The starting design is a 112-residue nanobody modelled against UPF0102 protein EYP36_06580 from Calditrichota. Its CDR2 lies along a target helix, while CDR1 and CDR3 meet the target's C-terminal tail and CDR3 also reaches a neighbouring loop. Nothing here is measured: all structures and binding outcomes are computed.

Target: MSKTAKQQLGRKGEELAAAFLTKQGHKIISRNFRHGKGELDIVSIDSQVVVVSEVKSYLAPPLGAAEFRVNKQKQKQIIQTTYAFLAEHPNLQGMDVRFDVLIVDFSTYPAQIIRHRAAFWDEEGWG

Starting binder: EVQLVESGGGLVQAGGSLRLSCVASGISIKRNLMAWYRQPPGNERDWVATILPDYTSVADSVKGRFTVSRDNAKNTLYLQMNSLEPEDTATYYCWDRKKKIWGQGTLVTVSS

Computed backbone of the complex, before any changes:
Amino acid sequence: MSKTAKQQLGRKGEELAAAFLTKQGHKIISRNFRHGKGELDIVSIDSQVVVVSEVKSYLAPPLGAAEFRVNKQKQKQIIQTTYAFLAEHPNLQGMDVRFDVLIVDFSTYPAQIIRHRAAFWDEEGWG
Amino acid sequence: EVQLVESGGGLVQAGGSLRLSCVASGISIKRNLMAWYRQPPGNERDWVATILPDYTSVADSVKGRFTVSRDNAKNTLYLQMNSLEPEDTATYYCWDRKKKIWGQGTLVTVSS
């Protein structure tokens, strides 16, 4: 897959994920937030919880639980970037944070979205 | 028990400087999102500054005048306040996000 086609798949997956979250009652407050080497795909509010959603797009059905996982180094990066996000949004700093993984499966039409709520957590206690 | 204790407040003339301290006990602040807030007399508590291990942010109203810092060896958060103005008069509070706790506050009065 060319670099442009891979980027287009990722962007479409993120658009579908954002639409899915909106339909589920989330308020989307940020997309593609960057700080240092880290990036947050989608940040939203769900019932007074800040939800950070990592989006993973696939052209074929995910084959197993490993494809839903975010490795420990990536988890650390997402968590650290989330606290940088909170530092820039003082009104959100007191809210609880949840880390979700959204799988966008393009092997079907329409694409199917599988949400893994609270897929990982802040094991190091950053706060 | 977990406790935050602010100090360093007092009376200062406009244009002056103060450094506030917040000593944490019962919790390590090394990795925590920590913040300073202030409550002017008769008003709501306003955000002033936030610090992470490698990032800081300050409110627009104090940008260039206030600096937040942390000394991990002393488990202490600081707020350096320069070029103080009468509108900076407030009780200043330290806040820890991890435990969602406040200090007792330290009063800063800036006279003209």
């Amino acid at each position: 897959m060319s670099k442009t086609a891979k980027q287009q798949l990722g962007r479409k997956g993120e658009e579908l994920a954002a639409a899915f979250l909106t339909k589920q009652g989330h308020k989307i407050i940020s997309r593609n937030f960057r700080h240092g080497k880290g990036e947050l795909d989608i940040v939203s509010i769900d019932s007074q919880v800040v939800v950070v959603s990592e989006v993973k797009s696939y052209l074929a059905p995910p084959l197993g639980a490993a494809e839903f996982r975010v490795n420990k180094q990536k988890q650390k990066q997402i968590i650290q970037t989330t606290y940088a996000f909170l530092a820039e949004h003082p009104n959100l700093q007191g809210m609880d944070v949840r880390f979700d993984v959204l799988i966008v499966d393009f092997s079907t039409y329409p694409a199917q979205i599988i949400r893994h709520r609270a897929a990982f957590w802040d094991e190091e206690g950053w706060g | 028990e977990v406790q935050l204790v602010e100090s360093g407040g007092g009376l200062v003339q406009a244009g002056g400087s103060l450094r506030l301290s917040c000593v944490a006990s019962g919790i390590s602040i090394k990795r925590n999102l920590m913040a300073w807030y202030r409550q002017p007399p008769g008003n709501e508590r306003d955000w002033v500054a936030t610090i992470l291990p490698d990032y800081t942010s300050v409110a627009d109203s104090v940008k260039g005048r206030f600096t937040v810092s942390r000394d991990n060896a002393k488990n202490t958060l600081y707020l350096q306040m320069n070029s103080l103005e009468p509108e900076d008069t407030a009780t200043y509070y330290c806040w820890d996000r991890k435990k969602k706790i406040w200090g007792q506050g330290t009063l800063v009065t800036v006279s003209s």

Numbering is sequential along each chain, not by an antibody scheme. Substitutions are always in the binder, and each variant is built on the incumbent, the best design so far.

## Variant 1

Problem: Asn32 grazes target Gly125 and Trp126, and Leu52 rests on target Tyr83 and Ala84. With Asn32 to Ser and Leu52 to Asn, how does affinity compare with the incumbent's?

Solution: Predicted affinity is far lower. Ser32 grazes Trp126, and Asn52 hydrogen-bonds to the Tyr83 backbone. That bond may be poor compensation for lost nonpolar packing, though neither substitution is tested alone.

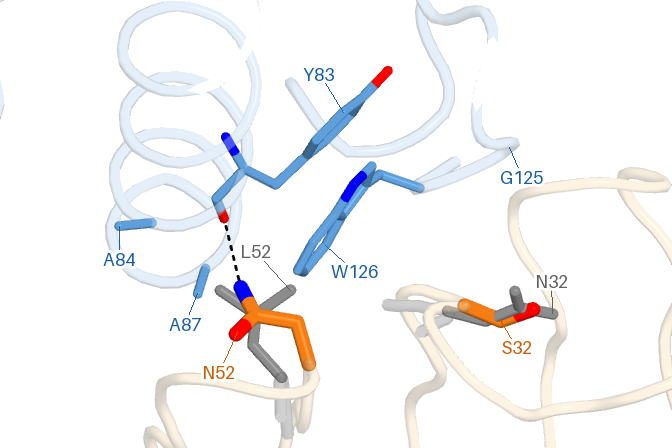
Asn32 to Ser and Leu52 to Asn, with old side chains gray, new ones orange, and target residues, including Tyr83, Ala84 and Trp126, blue. In every panel, a dashed line is a polar contact in that particular model; only those that persist from model to model count as bonds in the text.

## Variant 2

Problem: Arg31 forms a salt bridge with target Glu124, and Asn32 skims the tail. What verdict would you give Arg31 to Lys with Asn32 to Ser?

Solution: Neutral; predicted binding is flat, and the incumbent stays. Lys31 keeps the bridge and meets target Trp126, which Ser32 brushes. Conserved charge probably suffices here, and tolerance of Ser32 points to Asn52 as the previous variant's problem.

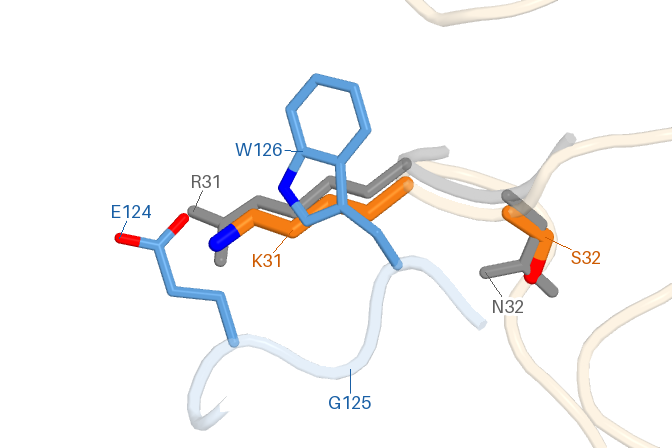
Arg31 to Lys and Asn32 to Ser beside target Glu124, Gly125 and Trp126.

## Variant 3

Problem: Leu33 lightly touches target Tyr83, Leu86, Ala87, Gln93 and Trp126, while Leu52 sits against the helix. Would Leu33 to Ile with Leu52 to Ser strengthen binding?

Solution: No, predicted binding weakens greatly. No reliable bound arrangement emerges, so new contacts are unknown. A polar residue at 52 is again a plausible cause, but Ile33 may contribute.

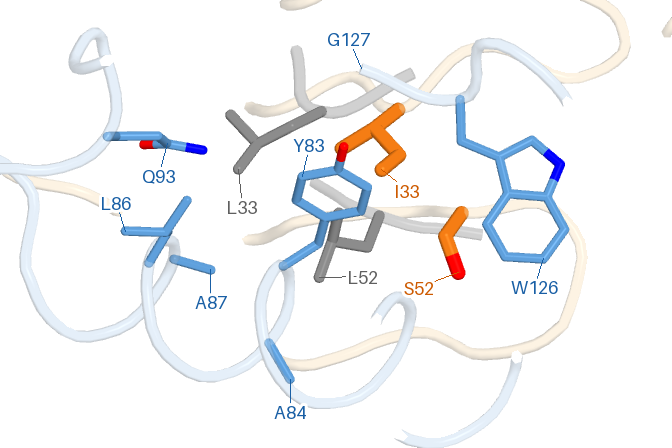
Leu33 to Ile and Leu52 to Ser with target residues including Tyr83, Ala84, Gln93 and Trp126.

## Variant 4

Problem: Arg31 pairs with target Glu124. Arg97 lies against target Tyr83, Leu86 and Gly127 and hydrogen-bonds to the backbone of Gln93, Met95 and Gly127. Does Arg31 to Gln with Arg97 to Ile make a poorer binder?

Solution: Yes, a far poorer one in the prediction, with no dependable placement. Removing two positive charges and Arg97's hydrogen-bond donors probably costs important anchors.

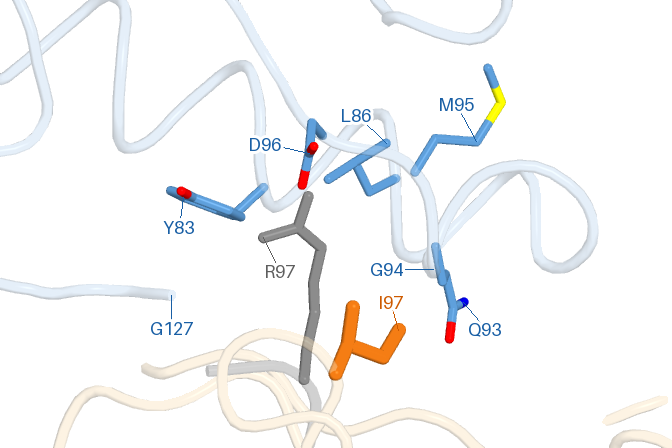
Arg97 to Ile, laid onto the incumbent's pose, near target Tyr83, Gln93, Met95 and Gly127.

## Variant 5

Problem: Thr50 contacts target Ala87 and Gln93, hydrogen-bonding to the latter. Imagine changing only Thr50 to Pro. How does affinity compare?

Solution: Modelled affinity is much lower, and the binder's position is uncertain. Proline lacks both the hydroxyl and a backbone NH, so it may sacrifice the bond and distort the strand entering CDR2.

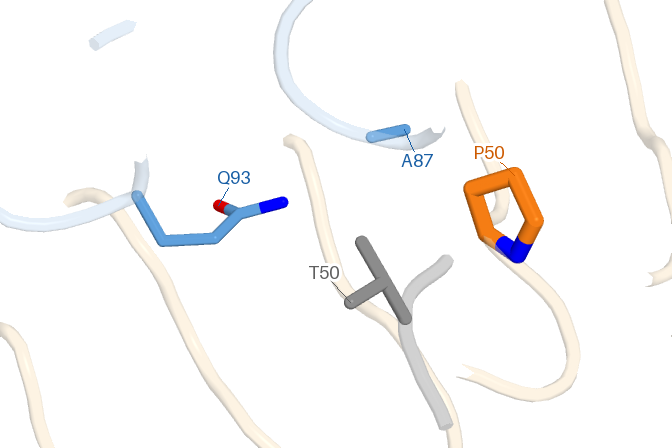
Thr50 to Pro with target Ala87 and Gln93.

## Variant 6

Problem: Leu52 rests on the helix, and Arg97 bonds to the target's loop and tail. How would you judge Leu52 to Ile with Arg97 to Phe?

Solution: Unfavourable; computed binding goes down. Ile52 keeps the helix contacts. Phe97 lies against target Tyr83, Leu86, Gln93, Val97 and Trp126 without hydrogen bonds, and binder Arg31 loses its salt bridge. Aromatic packing seems unable to replace arginine's polar bonds.

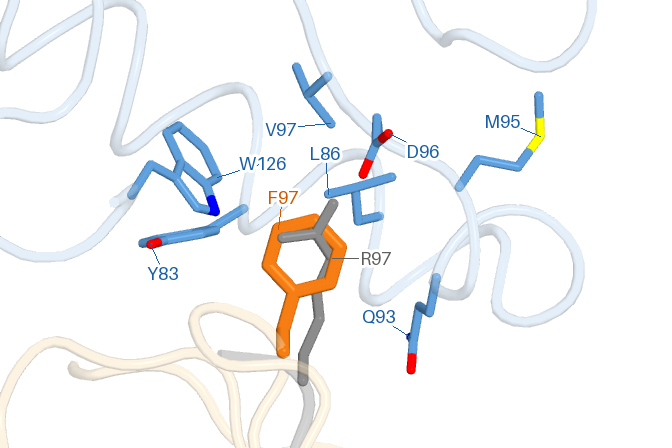
Arg97 to Phe among target Tyr83, Leu86, Gln93, Val97 and Trp126.

## Variant 7

Problem: Ser57 only brushes target Ala87. If the binder carried Ser57 to Gly, would binding get stronger?

Solution: No, it is predicted to weaken. Gly57 makes no lasting contact, and binder Tyr55 loses its hydrogen bond to target Glu88. Serine may help hold this CDR2 in register.

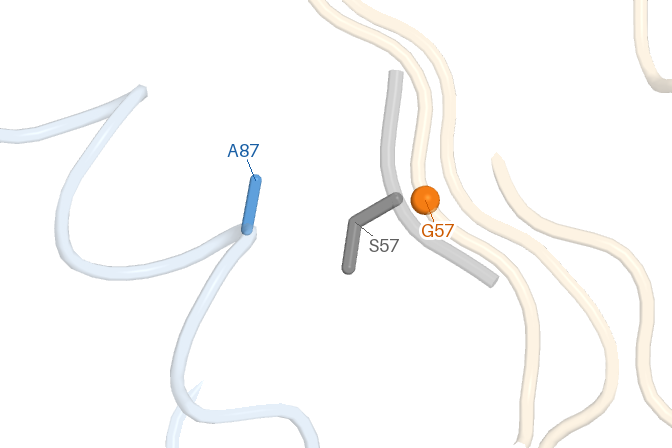
Ser57 to Gly beside target Ala87.

## Variant 8

Problem: Lys98 touches target Gly125 and Gly127, bonding to the Gly125 backbone, while Lys99 has no stable contact. Does Lys98 to Arg with Lys99 to Tyr give a poorer binder?

Solution: No, the prediction is an equivalent binder, and the incumbent stays. Arg98 rests on Gly125, Tyr99 remains unengaged, and binder Ser57 gains a bond to the target's Ala87 backbone. Both substituted positions appear tolerant.

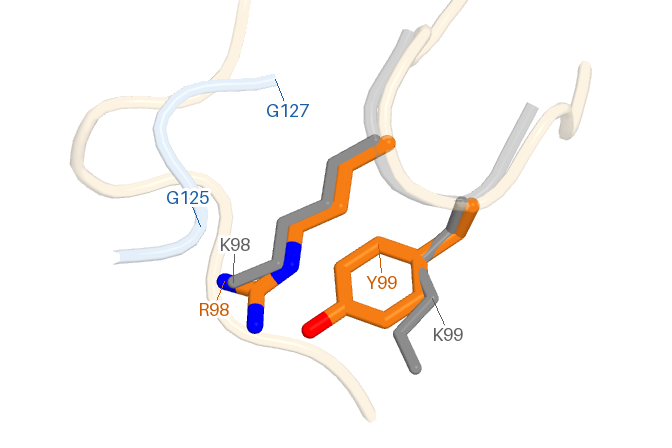
Lys98 to Arg and Lys99 to Tyr with target Gly125 and Gly127.

## Variant 9

Problem: Ser57 grazes target Ala87, and Arg97 donates hydrogen bonds to the target backbone. Where does affinity stand after Ser57 to Phe and Arg97 to Glu?

Solution: It is predicted to be far lower, with no convincing complex. Glutamate cannot donate those bonds and may be repelled by target Asp96. The bulk of Phe57 could also hurt.

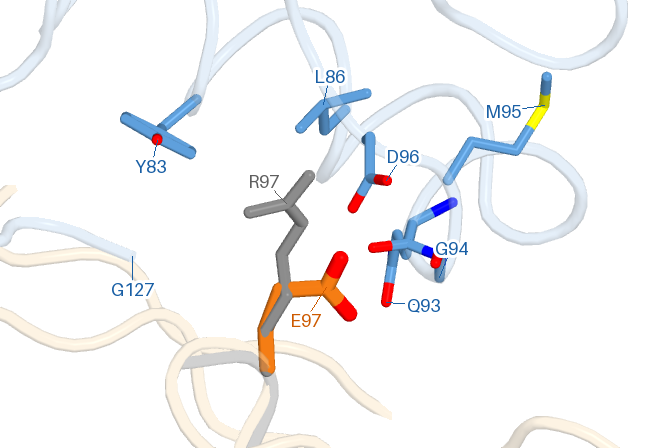
Arg97 to Glu, laid onto the incumbent's pose, near target Gln93, Met95, Asp96 and Gly127.

## Variant 10

Problem: Arg31 bridges to target Glu124, and Pro53 leans on target Trp126. What is your verdict on Arg31 to Lys with Pro53 to Ala?

Solution: Unfavourable; predicted binding falls. Lys31 only skims Glu124 and Trp126, Ala53 has no steady partner, and binder Leu52 leaves target Ala84. Since variant 2 tolerates Lys31, the likelier cause is Ala53 or the combination.

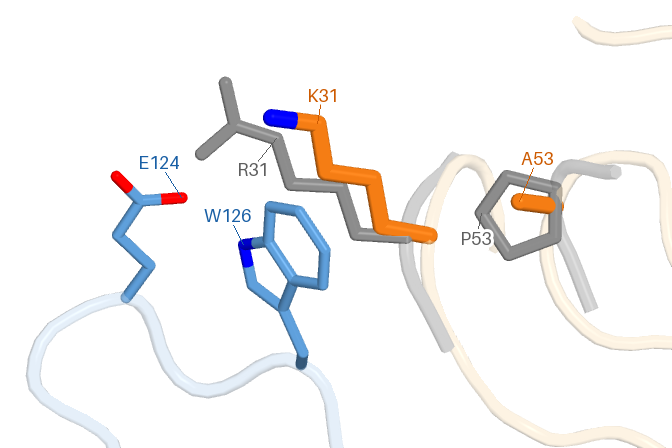
Arg31 to Lys and Pro53 to Ala with target Glu124 and Trp126.

## Variant 11

Problem: Arg31 pairs with target Glu124, and Ser57 skims target Ala87. Would Arg31 to Tyr with Ser57 to Gly tighten binding?

Solution: No, modelled binding weakens sharply. Tyr31 merely grazes target Trp126, Gly57 is unengaged, and binder Tyr55 loses its packing on target His35 and bond to Glu88. The drop exceeds that for Gly57 alone, suggesting that the salt bridge matters.

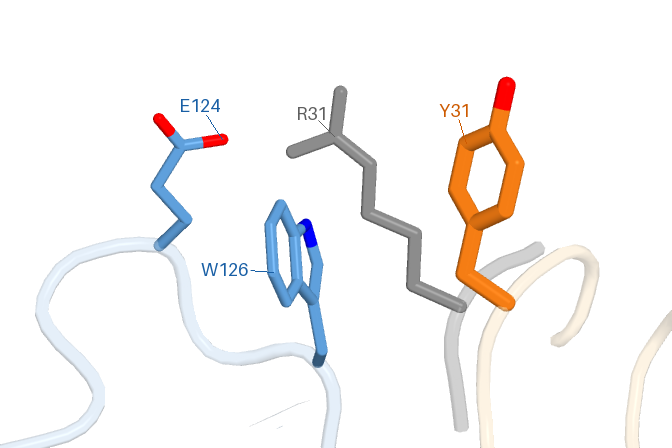
Arg31 to Tyr near target Glu124 and Trp126.

## Variant 12

Problem: Ala35 makes only glancing contact with target Gln93. Is the Ala35 to Pro variant a poorer binder?

Solution: Yes, it is predicted to be far poorer and cannot be placed reliably. So faint a contact does not explain this; proline may disrupt the nanobody's own strand.

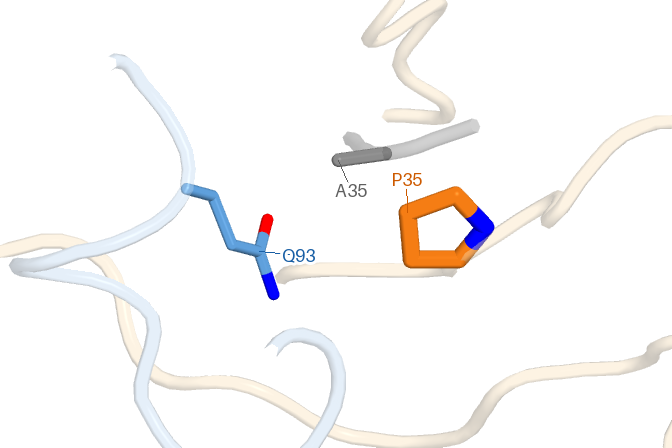
Ala35 to Pro with target Gln93.

## Variant 13

Problem: Leu52 contacts target Tyr83 and Ala84, and Pro53 contacts target Trp126. Imagine Leu52 to Val with Pro53 to Arg. How does affinity compare?

Solution: Predicted affinity is higher, and this variant becomes the incumbent. Val52 keeps Tyr83, and Arg53 forms a salt bridge with target Glu124. Binder Tyr55 and Ser57 gain helix contacts, while Arg97 loses its own. Adding a charge pair while keeping 52 nonpolar may explain the gain, but neither substitution is isolated.

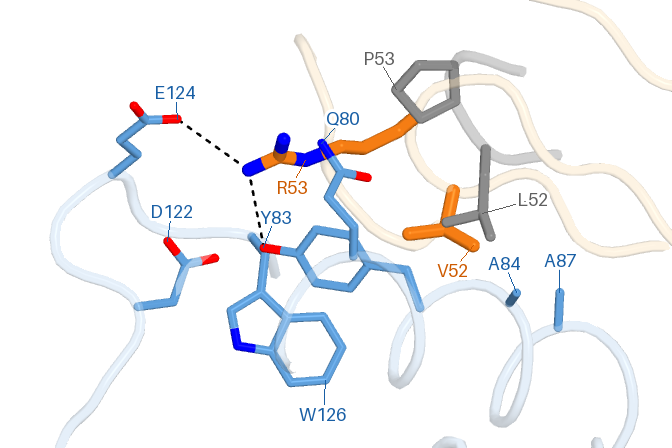
Leu52 to Val and Pro53 to Arg with target residues including Tyr83, Ala84, Glu124 and Trp126.

## Variant 14

Problem: Ser57 now rests on target Ala87 and hydrogen-bonds to its backbone. What verdict would you give Ser57 to Gly?

Solution: Favourable; computed binding goes up, and Gly57 joins Val52 and Arg53 in the incumbent. It only brushes target Ala87 and Glu88, but binder Val52 gains packing against Ala87, and both Val52 and Leu33 settle onto target Trp126. Binder Lys100 loses its bridge to target Asp96. Glycine may let the altered CDR2 fit more closely; the contrast with variant 7 shows that context matters.

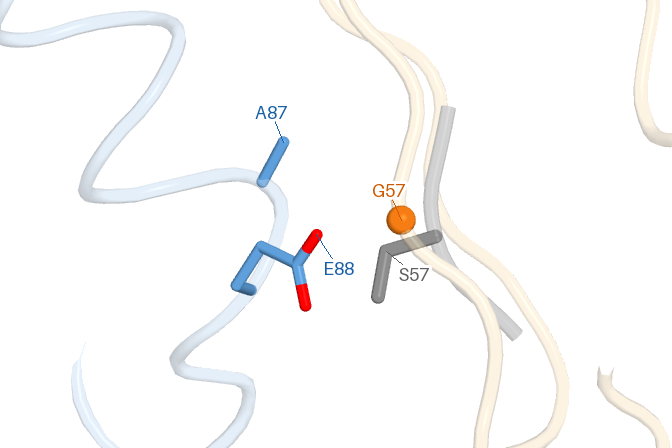
Ser57 to Gly beside target Ala87 and Glu88.

## Variant 15

Problem: Arg31 now bonds to the backbone of target Glu124 and Gly125, and Gly57 skims the helix. Would Arg31 to Thr with Gly57 to Tyr strengthen binding?

Solution: No, predicted binding is much weaker. Thr31 keeps only the Gly125 bond. Tyr57 meets target Ala87 and bonds to Glu88, yet binder Val52 leaves Ala87 and Leu33 leaves target Trp126. Lost charge and added bulk may both contribute.

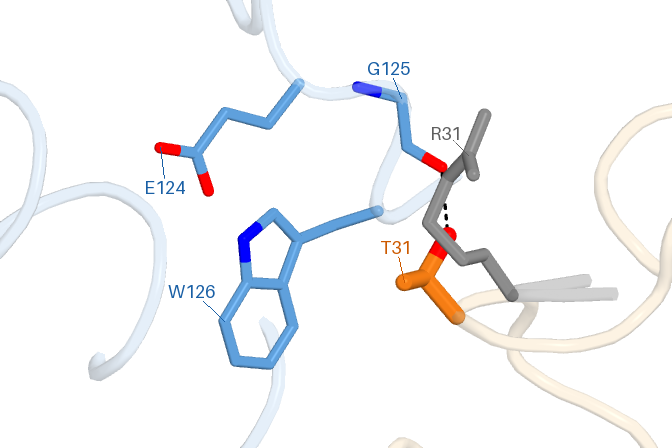
Arg31 to Thr near target Glu124, Gly125 and Trp126.

## Variant 16

Problem: Tyr55 lies against target His35, Gln80, Tyr83 and Ala84. Arg97 retains its backbone bonds, touches target Gln93, Trp126 and Gly127, and bridges to Asp96. Does Tyr55 to Trp with Arg97 to Lys make a poorer binder?

Solution: Yes, a poorer one as modelled. Trp55 keeps the same partners, but Lys97 holds only target Gln93 and Met95, and binder Leu33 loses Trp126. Lysine's single amine probably cannot span loop and tail as arginine's guanidinium does, though Trp55 may share the blame.

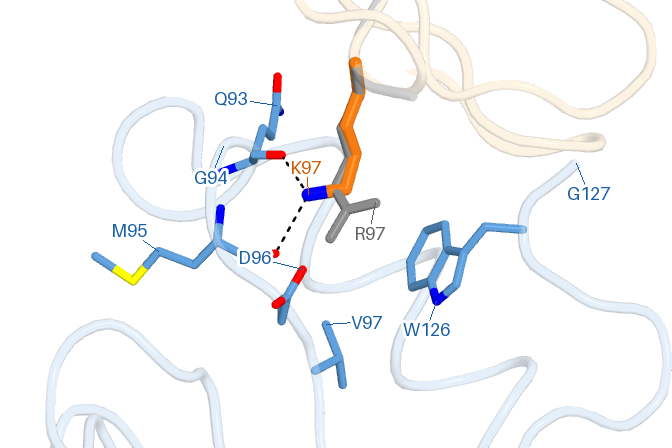
Arg97 to Lys among target Gln93, Met95, Asp96, Trp126 and Gly127.

## Variant 17

Problem: Gly57 lightly touches target Ala87 and Glu88. With only Gly57 to Ala, how does affinity compare?

Solution: Predicted affinity is lower. Ala57 presses against both residues, but binder Val52 loses Ala87. Binder Leu33 leaves target Trp126, its backbone hydrogen bond shifting to Gly127. Even a methyl group seems to displace this interface.

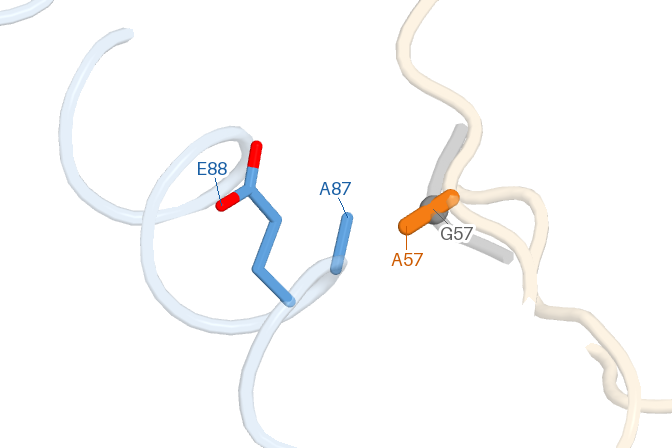
Gly57 to Ala beside target Ala87 and Glu88.

## The best design

Variant 14 is best overall, carrying Leu52 to Val, Pro53 to Arg and Ser57 to Gly. Its predicted binding is far better than the starting design's, and its interface is modelled with confidence.

Final binder: EVQLVESGGGLVQAGGSLRLSCVASGISIKRNLMAWYRQPPGNERDWVATIVRDYTGVADSVKGRFTVSRDNAKNTLYLQMNSLEPEDTATYYCWDRKKKIWGQGTLVTVSS

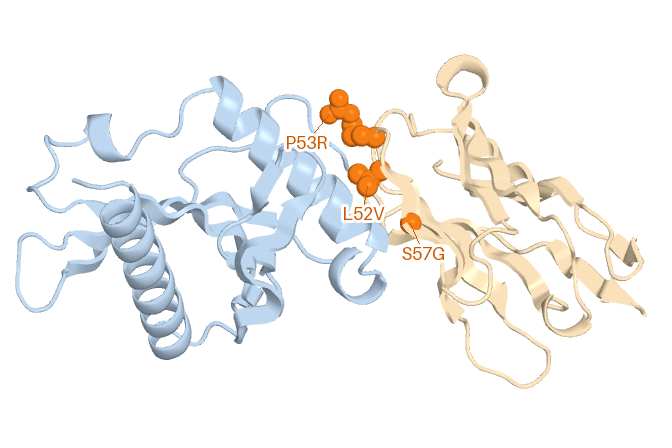
The final complex, with the target pale blue, the binder pale orange, and side chains that differ from the start as orange spheres.

## What this target wants

The predictions favour positive, hydrogen-bonding side chains facing the target's acidic loop and tail. Binder Arg97 ties those segments together through backbone bonds and a salt bridge to target Asp96. Binder Arg53 pairs with target Glu124, while Arg31 bonds to the nearby backbone.

Along the target helix, they favour nonpolar Val52 and an aromatic residue at binder position 55, with Thr50 bonding to target Gln93. Binder Leu33 and Val52 also hold target Trp126. Glycine is preferred at 57, but only with Val52 and Arg53 present.

The predictions argue against proline at 35 or 50 and against enlarging Gly57 in the final loop. On the less direct evidence of paired substitutions, they also discourage polar residues at 52, uncharged residues at 31, and replacing Arg97, even with lysine.